# Substitutions in a minibinder for glucosamine 6-phosphate N-acetyltransferase

The target was glucosamine 6-phosphate N-acetyltransferase from Lymnaeoidea.

Target sequence: MSCIQDTECRENGNKEDYLFSPEVLTNLDSSDFRGDYKNGISPLKPGPDLCARPLSSGDYDKGYLDLLTELTIVGDISRDTFLNQFYKMKACGDNYYIIVIEDLSKNKIIGTATLVIEKKFIHHVSSRARVEDVVVSNEYRGLQLGKVLLDILVCLSKKMGSYKVSLECKDHNVKFYEQFGFEKAPEQNFMHIRYFD

Starting binder: GLTEEEAQEKLNILMAKFEELQAQGVSDDELDIKMNEFMNENIGDFTKKDADDFADFIHKIGLSEPFKLLYDIIFDYLPDYGVSPDDEDN

Predicted structure:
Amino acid sequence: MSCIQDTECRENGNKEDYLFSPEVLTNLDSSDFRGDYKNGISPLKPGPDLCARPLSSGDYDKGYLDLLTELTIVGDISRDTFLNQFYKMKACGDNYYIIVIEDLSKNKIIGTATLVIEKKFIHHVSSRARVEDVVVSNEYRGLQLGKVLLDILVCLSKKMGSYKVSLECKDHNVKFYEQFGFEKAPEQNFMHIRYFD
Amino acid sequence: GLTEEEAQEKLNILMAKFEELQAQGVSDDELDIKMNEFMNENIGDFTKKDADDFADFIHKIGLSEPFKLLYDIIFDYLPDYGVSPDDEDN
């Protein structure tokens, strides 16, 4: 029933590592959650058999990349490629916070979101945060899990001492994000150069 | 993706169900639950691009009373299809 912490090592000689310590999530101040939830769910209790936790090195085998294909292009990624990227992110320390929602009854990753912390010299040598890559499995839609993920990331950005948290979204999503305290930044443009799809 | 005509047809279906449930006198919480179930049945097979096109259409035209609550219900549901900085490739 407690879903935020599970640090078990696997018995097959392979050790599972979390991208960051689960205690980072268990120590969040739940009074900071802002989502407007129906039906008694919350970031602490996202649903029956559902657990929010850090990305694990074992999540390749729980369909993490398959979930990401519901969001955008992923490609054909080997276990070794996944693990190389995972450990590069982990080695950066306090920069990459990828959260997953696992359905414990199926051992399957069914939701994810990413918080990136950018270290700065400005704003008194602080950091800023960005929310990226939020997706919930098509089998679990309508259960407010996108809200759960956003609440966790916004609270985490505050806990990390960021001077702001930001994201990019289409106009039609602005109201959704306002519930967490985001404000549309007037007269600011998102600009990019795209090198490949 | 959806054409404007397809998006309008789907919206009309949602609006009709919303009015039916309101006429039954259900609470706002029950309305939310039943509308989410109905959306899973009727637009749950949308691709992400379909969902983005649907959202863009509804956001552009807007909804007036009595459908402002429906607007909120729809726009709490649609983000579950995913949000990413790469959403621009529809």

All structures and binding outcomes here are predictions, with no measurements behind them.

## 1. D56E + D89E

The binder's Asp56, in helix 3, hydrogen-bonded to the target's His172, while Asp89, in its tail, formed a salt bridge with the target's Arg194. This mutant was predicted to bind about as strongly as the starting design, which remained the current lead. Both longer side chains gave up those bonds, suggesting that neither was essential.

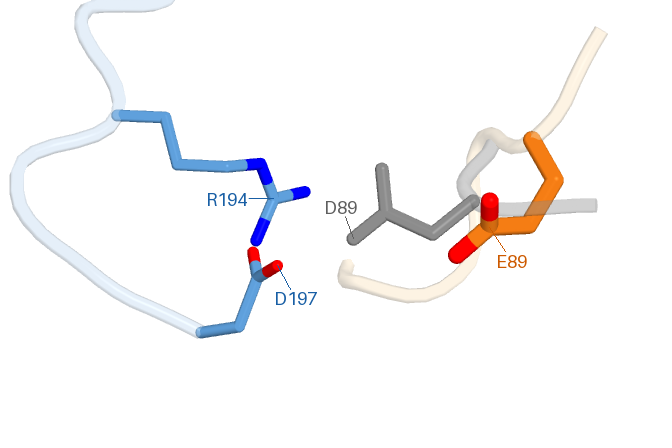
D89E near the target's Arg194 and Asp197, with the old side chain gray, the new one orange and target residues blue. Only one of the repeated predictions is pictured each time, with dashes for its possible hydrogen bonds; the discussion ignores those that don't recur across predictions.

## 2. Y81F + P85S

Tyr81, in helix 4, rested against the target's Arg141, and Pro85, in the tail, against its Glu132 and Glu168. The predicted result was improved binding, and both substitutions were kept. Phe81 preserved the packing, while Ser85 added a hydrogen bond to Glu132. A hydroxyl plausibly suited that acidic patch, though either change could have helped.

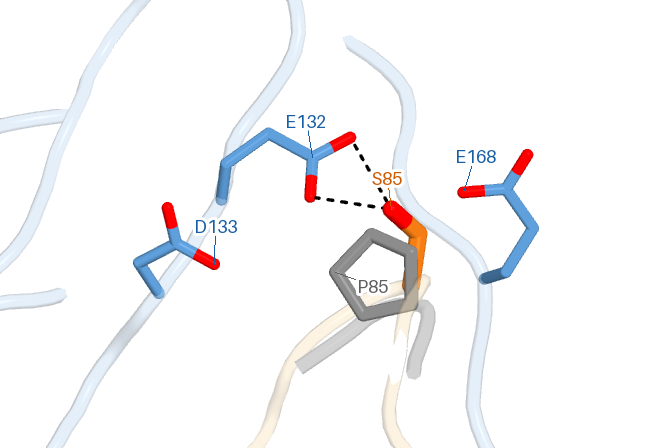
P85S beside the target's Glu132, Asp133 and Glu168.

## 3. P79V + D89E

Pro79, in helix 4, lay against the target's Phe176, and Asp89 now only grazed its Arg194. This binder was computed to bind more strongly than the current lead and replaced it. Val79 still met Phe176, and Glu89 restored the salt bridge. Removing a helical proline or lengthening the acid may have helped, although D89E had brought no gain alongside D56E.

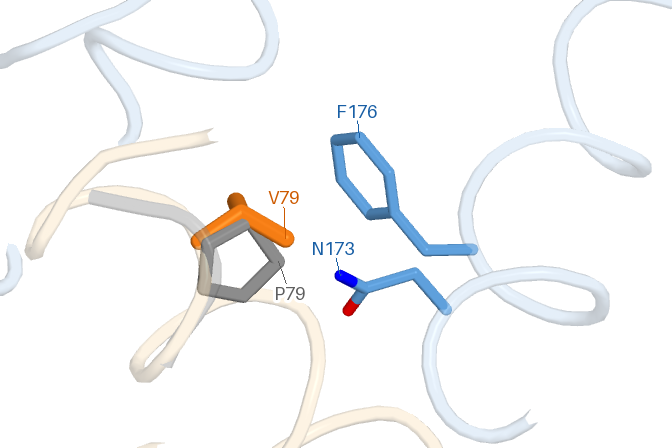
P79V beside the target's Asn173 and Phe176.

## 4. D29E + D80N

Asp29, in helix 2, paired with the target's Lys38. Asp80, in helix 4, hydrogen-bonded to the target backbone at Val136, Gly142 and Gly146. In the model, the mutant bound far less strongly than the current lead. Glu29 traded its salt bridge for a bond to the target's Asn39 backbone, and Asn80 lost the Gly142 bond. Backbone NH groups often cradle a carboxylate, which a neutral amide may have imitated poorly.

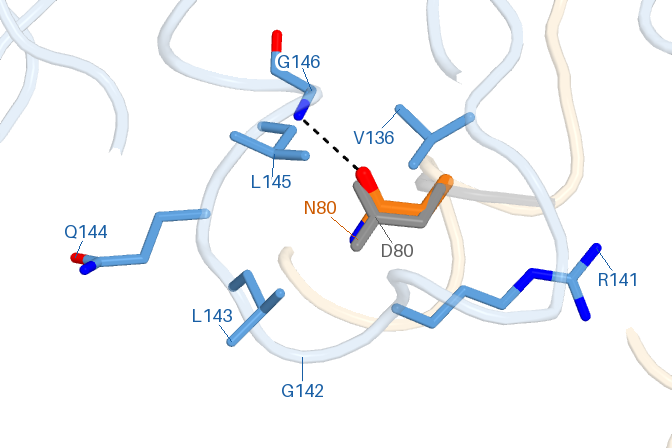
D80N with the target's Val136 and Arg141 through Gly146.

## 5. K48W

Lys48, in helix 3, packed against the target's Leu71. Tryptophan here brought a large predicted loss of binding. It only brushed the target's Glu70, Leu71 and Arg141, and contacts shifted elsewhere. The rigid ring probably fitted less well than a slender, flexible lysine.

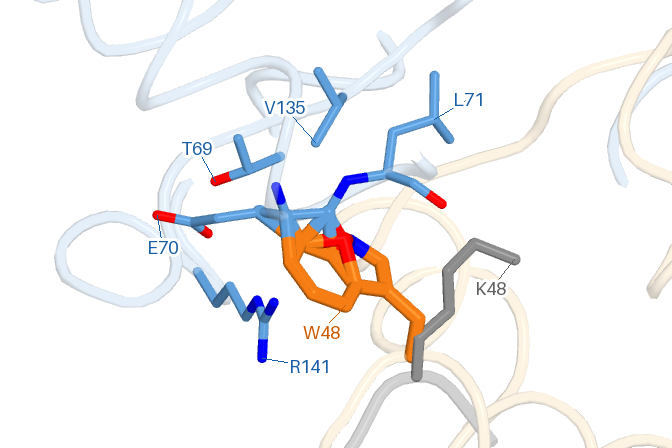
K48W near the target's Glu70, Leu71 and Arg141.

## 6. D56A + D76A

Asp56 bonded to the target's His172. Asp76, in helix 4, formed a salt bridge with the target's Lys147, bonded to its Gln179 and touched its Phe176. This binder was expected to bind more weakly than the current lead. Ala56 still touched His172, but Ala76 hardly reached the target. Stripping polar bonds from both sites was the likely cost.

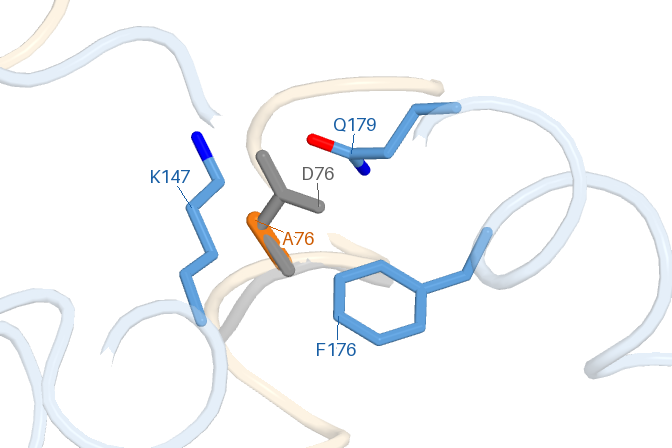
D76A facing the target's Lys147, Phe176 and Gln179.

## 7. A55V

Ala55, in helix 3, sat against the target's His172. The mutant's modelled binding was much weaker than the current lead's. Valine kept that contact, but the binder's neighboring His59 left the target's Asp171, and helix 2 contacts rearranged. The site seemingly had little room for a branched side chain.

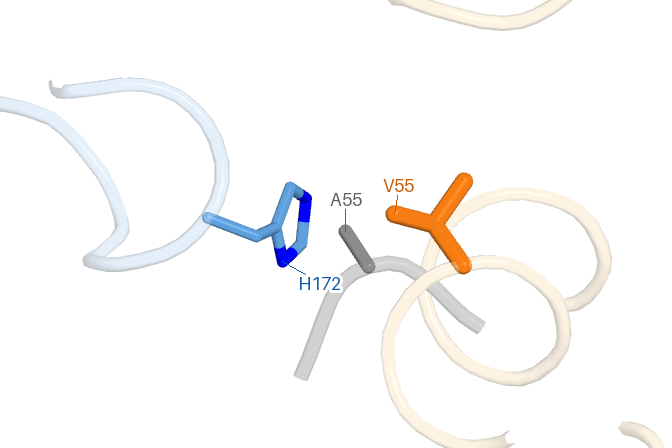
A55V against the target's His172.

## 8. F81Y + D86S + E89D

Phe81 packed on the target's Arg141. Asp86 sat near the target's acidic Glu132 and Asp133, its backbone bonding to Arg194, which also paired with the binder's Glu89. The predicted result was a loss of binding. Tyr81 kept its packing, but Ser86 and Asp89 both lost Arg194, which may have outweighed any relief of charge repulsion.

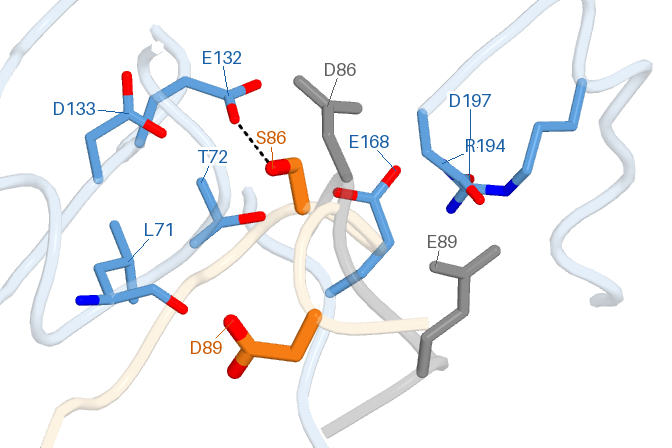
D86S + E89D near the target's Glu132, Asp133 and Arg194.

## 9. F75I + G82N + E88K

Phe75, in helix 4, packed against the target's His172. In the tail, Gly82 skimmed the target's Leu71, Val134 and Val135, and Glu88 its Arg194. This binder was computed to bind more weakly than the current lead. Lys88 reached the target's Glu168 and Lys170, but Ile75 and Asn82 made only faint contacts. Losing the aromatic ring or glycine's flexibility could explain the decline.

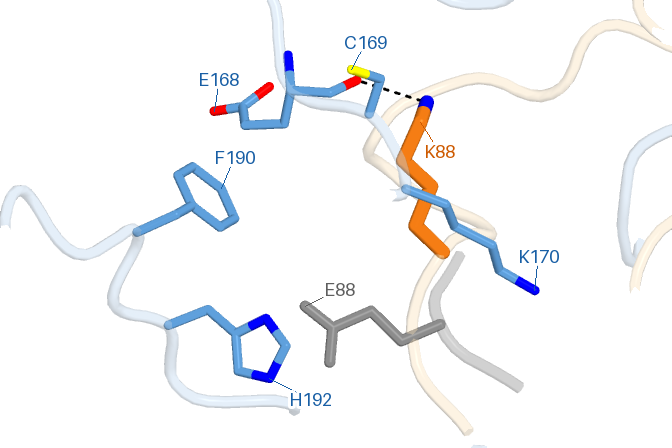
E88K near the target's Glu168 and Lys170.

## 10. I33L + D76S + S85D

Ile33, in helix 2, touched the target's Asn39, while Asp76 paired with its Lys147 and Ser85 bonded to its Glu132. The mutant was predicted to bind about as strongly as the current lead and was not kept. Leu33 and Ser76 made little contact, and Asp85 sat among like charges. The contacts did not explain this tolerance.

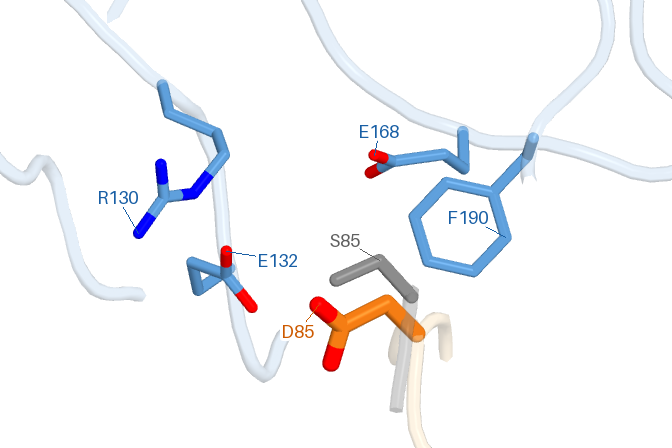
S85D near the target's Arg130, Glu132 and Glu168.

## 11. K48L + F81I

Lys48 lay against the target's Leu71, and Phe81 against its Arg141. Together, the substitutions caused a predicted loss of binding. Both contacts survived, so the cause was unclear. Isoleucine may have offered arginine a poorer surface than a flat ring, or lysine's charge may have mattered.

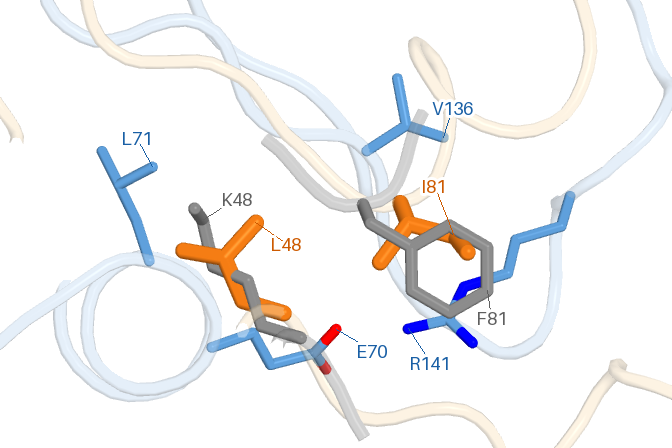
K48L + F81I near the target's Glu70, Leu71 and Arg141.

## 12. K48I + E89Q

Lys48 touched the target's Leu71, and Glu89 paired with its Arg194. This binder was predicted to bind far more weakly than the current lead. Its placement was too uncertain to read contacts from. Both substitutions removed a charge, and neither could be blamed alone.

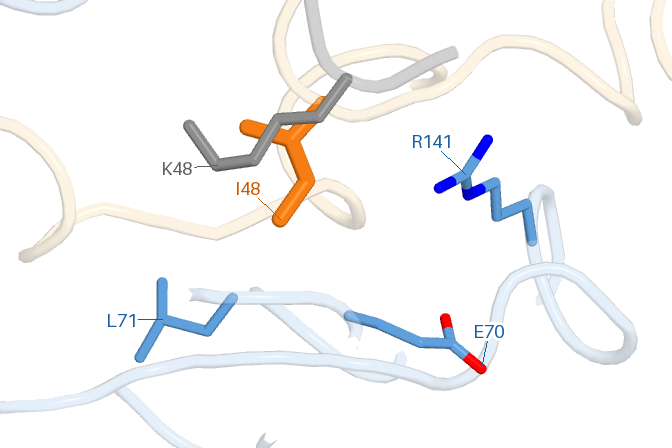
K48I near the target's Glu70, Leu71 and Arg141.

## 13. D72N + D76Q

In helix 4, Asp72 and Asp76 formed salt bridges with the target's Lys175 and Lys147, respectively. The mutant bound less strongly than the current lead in the model. Asn72 hydrogen-bonded to Lys175 and Gln76 still packed, but both bridges were gone. These lysines probably preferred acidic partners, although losing Asp76 had been tolerated in mutant 10.

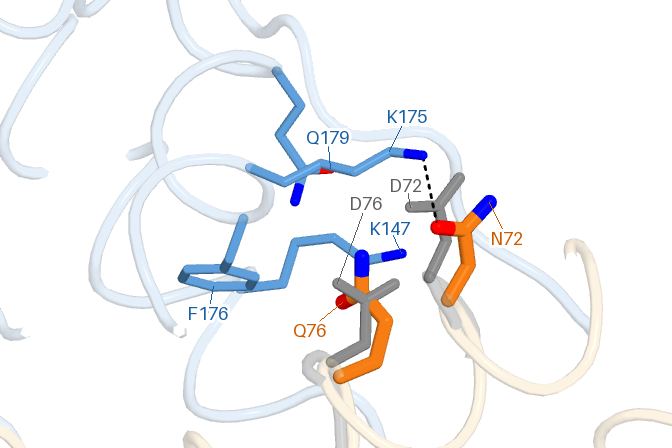
D72N + D76Q facing the target's Lys147, Lys175, Phe176 and Gln179.

## 14. D32F + I33T + N40H

Along helix 2, Asp32 touched the target's Lys38, Ile33 touched its Asn39, and Asn40 bonded to its Arg141 backbone. The predicted result was improved binding, making this the current lead. Phe32 spanned the target's Lys38 and Gln144, Thr33 hydrogen-bonded to its Asn39, and His40 settled against its Asn138. Broader packing and a polar partner for asparagine may both have contributed.

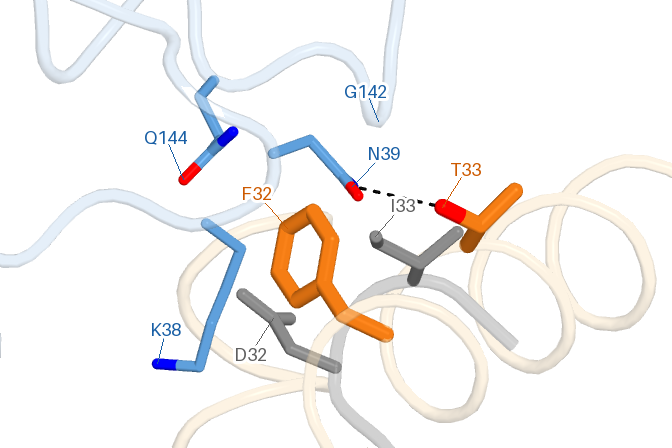
D32F + I33T near the target's Lys38, Asn39 and Gln144.

## 15. D80N

Asp80 still bonded to the target backbone at Val136, Gly142 and Gly146. This binder was computed to bind more weakly than the current lead. Asn80 packed on the target's Val136 and Arg141 but lost those hydrogen bonds. Made alone, the substitution supported the inference that this loop favored a carboxylate.

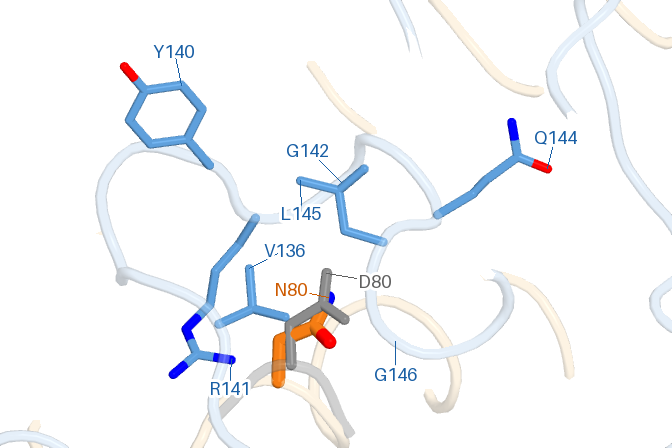
D80N beside the target's Val136, Arg141, Gly142 and Gly146.

## 16. F32S + H40L + E88D

Phe32 covered the target's Lys38 and Gln144, His40 met its Asn138, and Glu88 had no stable partner. The mutant's predicted binding fell far below the current lead's. Ser32 lost Gln144 and Leu40 scarcely reached Asn138. Asp88 gained a salt bridge to the target's Arg194, apparently too little to offset the thinner helix 2 packing.

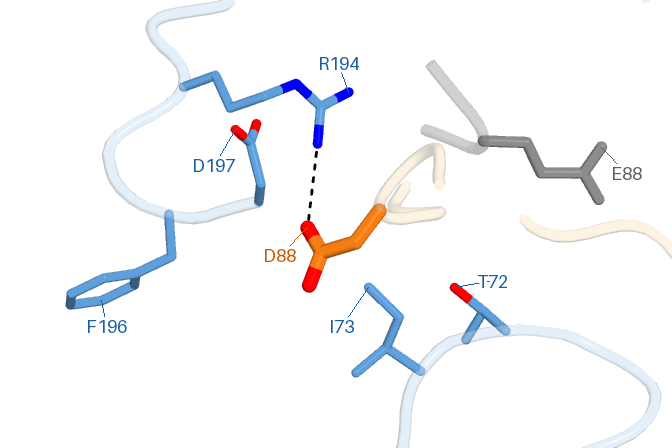
E88D near the target's Arg194, with the old binder laid onto the new pose.

## 17. Y71M + E88D

The binder's Tyr71, in helix 4, leaned on the target's Lys175, while Glu88 lacked a lasting contact. The predicted result was essentially no change in binding, so the current lead stayed. Met71 lost its contact, and Asp88 again paired with the target's Arg194. These effects were either small or offsetting, which pointed to helix 2 as the trouble in mutant 16.

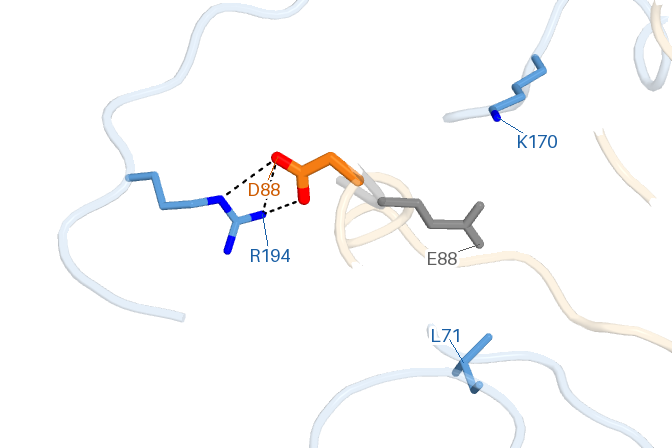
E88D near the target's Leu71, Lys170 and Arg194.

## 18. V83M

Val83, in the tail, made backbone hydrogen bonds with the target's Asp133 and Val134 and packed against its Tyr177. This binder was predicted to bind more strongly than the current lead and replaced it. Met83 kept the backbone bonds but not the Tyr177 packing, while the binder's Asp87 newly bonded to the target's Thr72. The flexible side chain may have let the tail settle better.

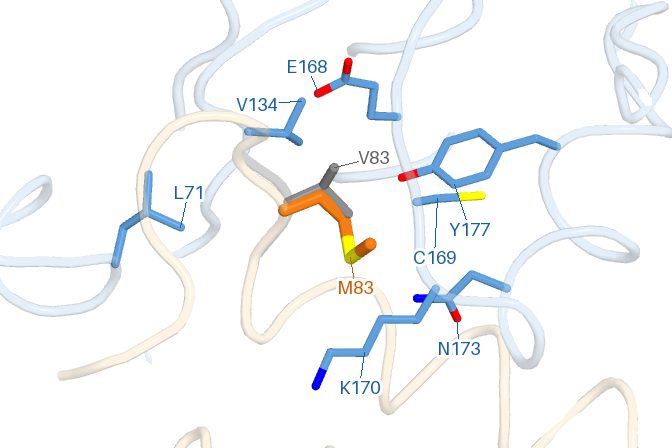
V83M near the target's Val134, Glu168 and Tyr177.

## What the predictions favor

The best design carried D32F + I33T + N40H + P79V + Y81F + V83M + P85S + D89E. It had a confidently modelled interface and was predicted to bind far better than the starting binder.

Final binder: GLTEEEAQEKLNILMAKFEELQAQGVSDDELFTKMNEFMHENIGDFTKKDADDFADFIHKIGLSEPFKLLYDIIFDYLVDFGMSSDDEEN

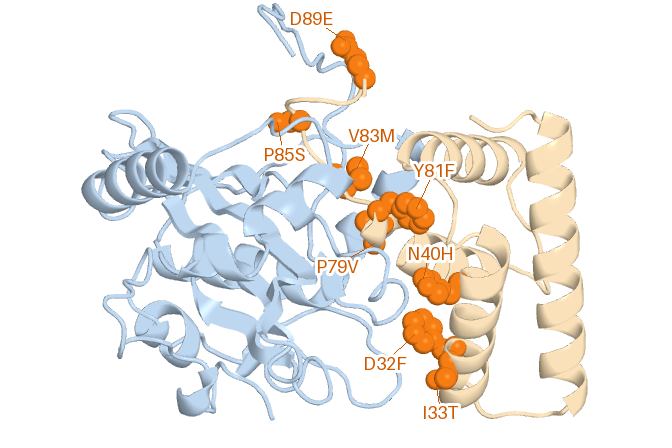
The final complex, with the target pale blue, the binder pale orange and side chains that differ from the start as orange spheres.

Single substitutions gave the clearest guidance. The predictions favored aspartate at binder position 80 for the target's glycine-containing loop, a small alanine at 55 against its His172, and lysine over tryptophan at 48. They also favored methionine at 83, where the tail paired with the target's backbone.

Grouped substitutions gave more tentative preferences. In helix 2, these were an aromatic ring at 32 over the target's Lys38 and Gln144, threonine at 33 for its Asn39, and histidine at 40 against its Asn138. In helix 4, they were acids at 72 and 76 facing the target's lysines, valine at 79 against its Phe176, and phenylalanines at 75 and 81 against its His172 and Arg141. The favored tail offered serine at 85 to the target's Glu132 and stayed in contact with its Arg194.

The predictions argued against neutralizing Asp80, enlarging Ala55, making position 48 hydrophobic, or giving up Phe32 and His40 together. An extra salt bridge from the tail did not by itself guarantee better predicted binding.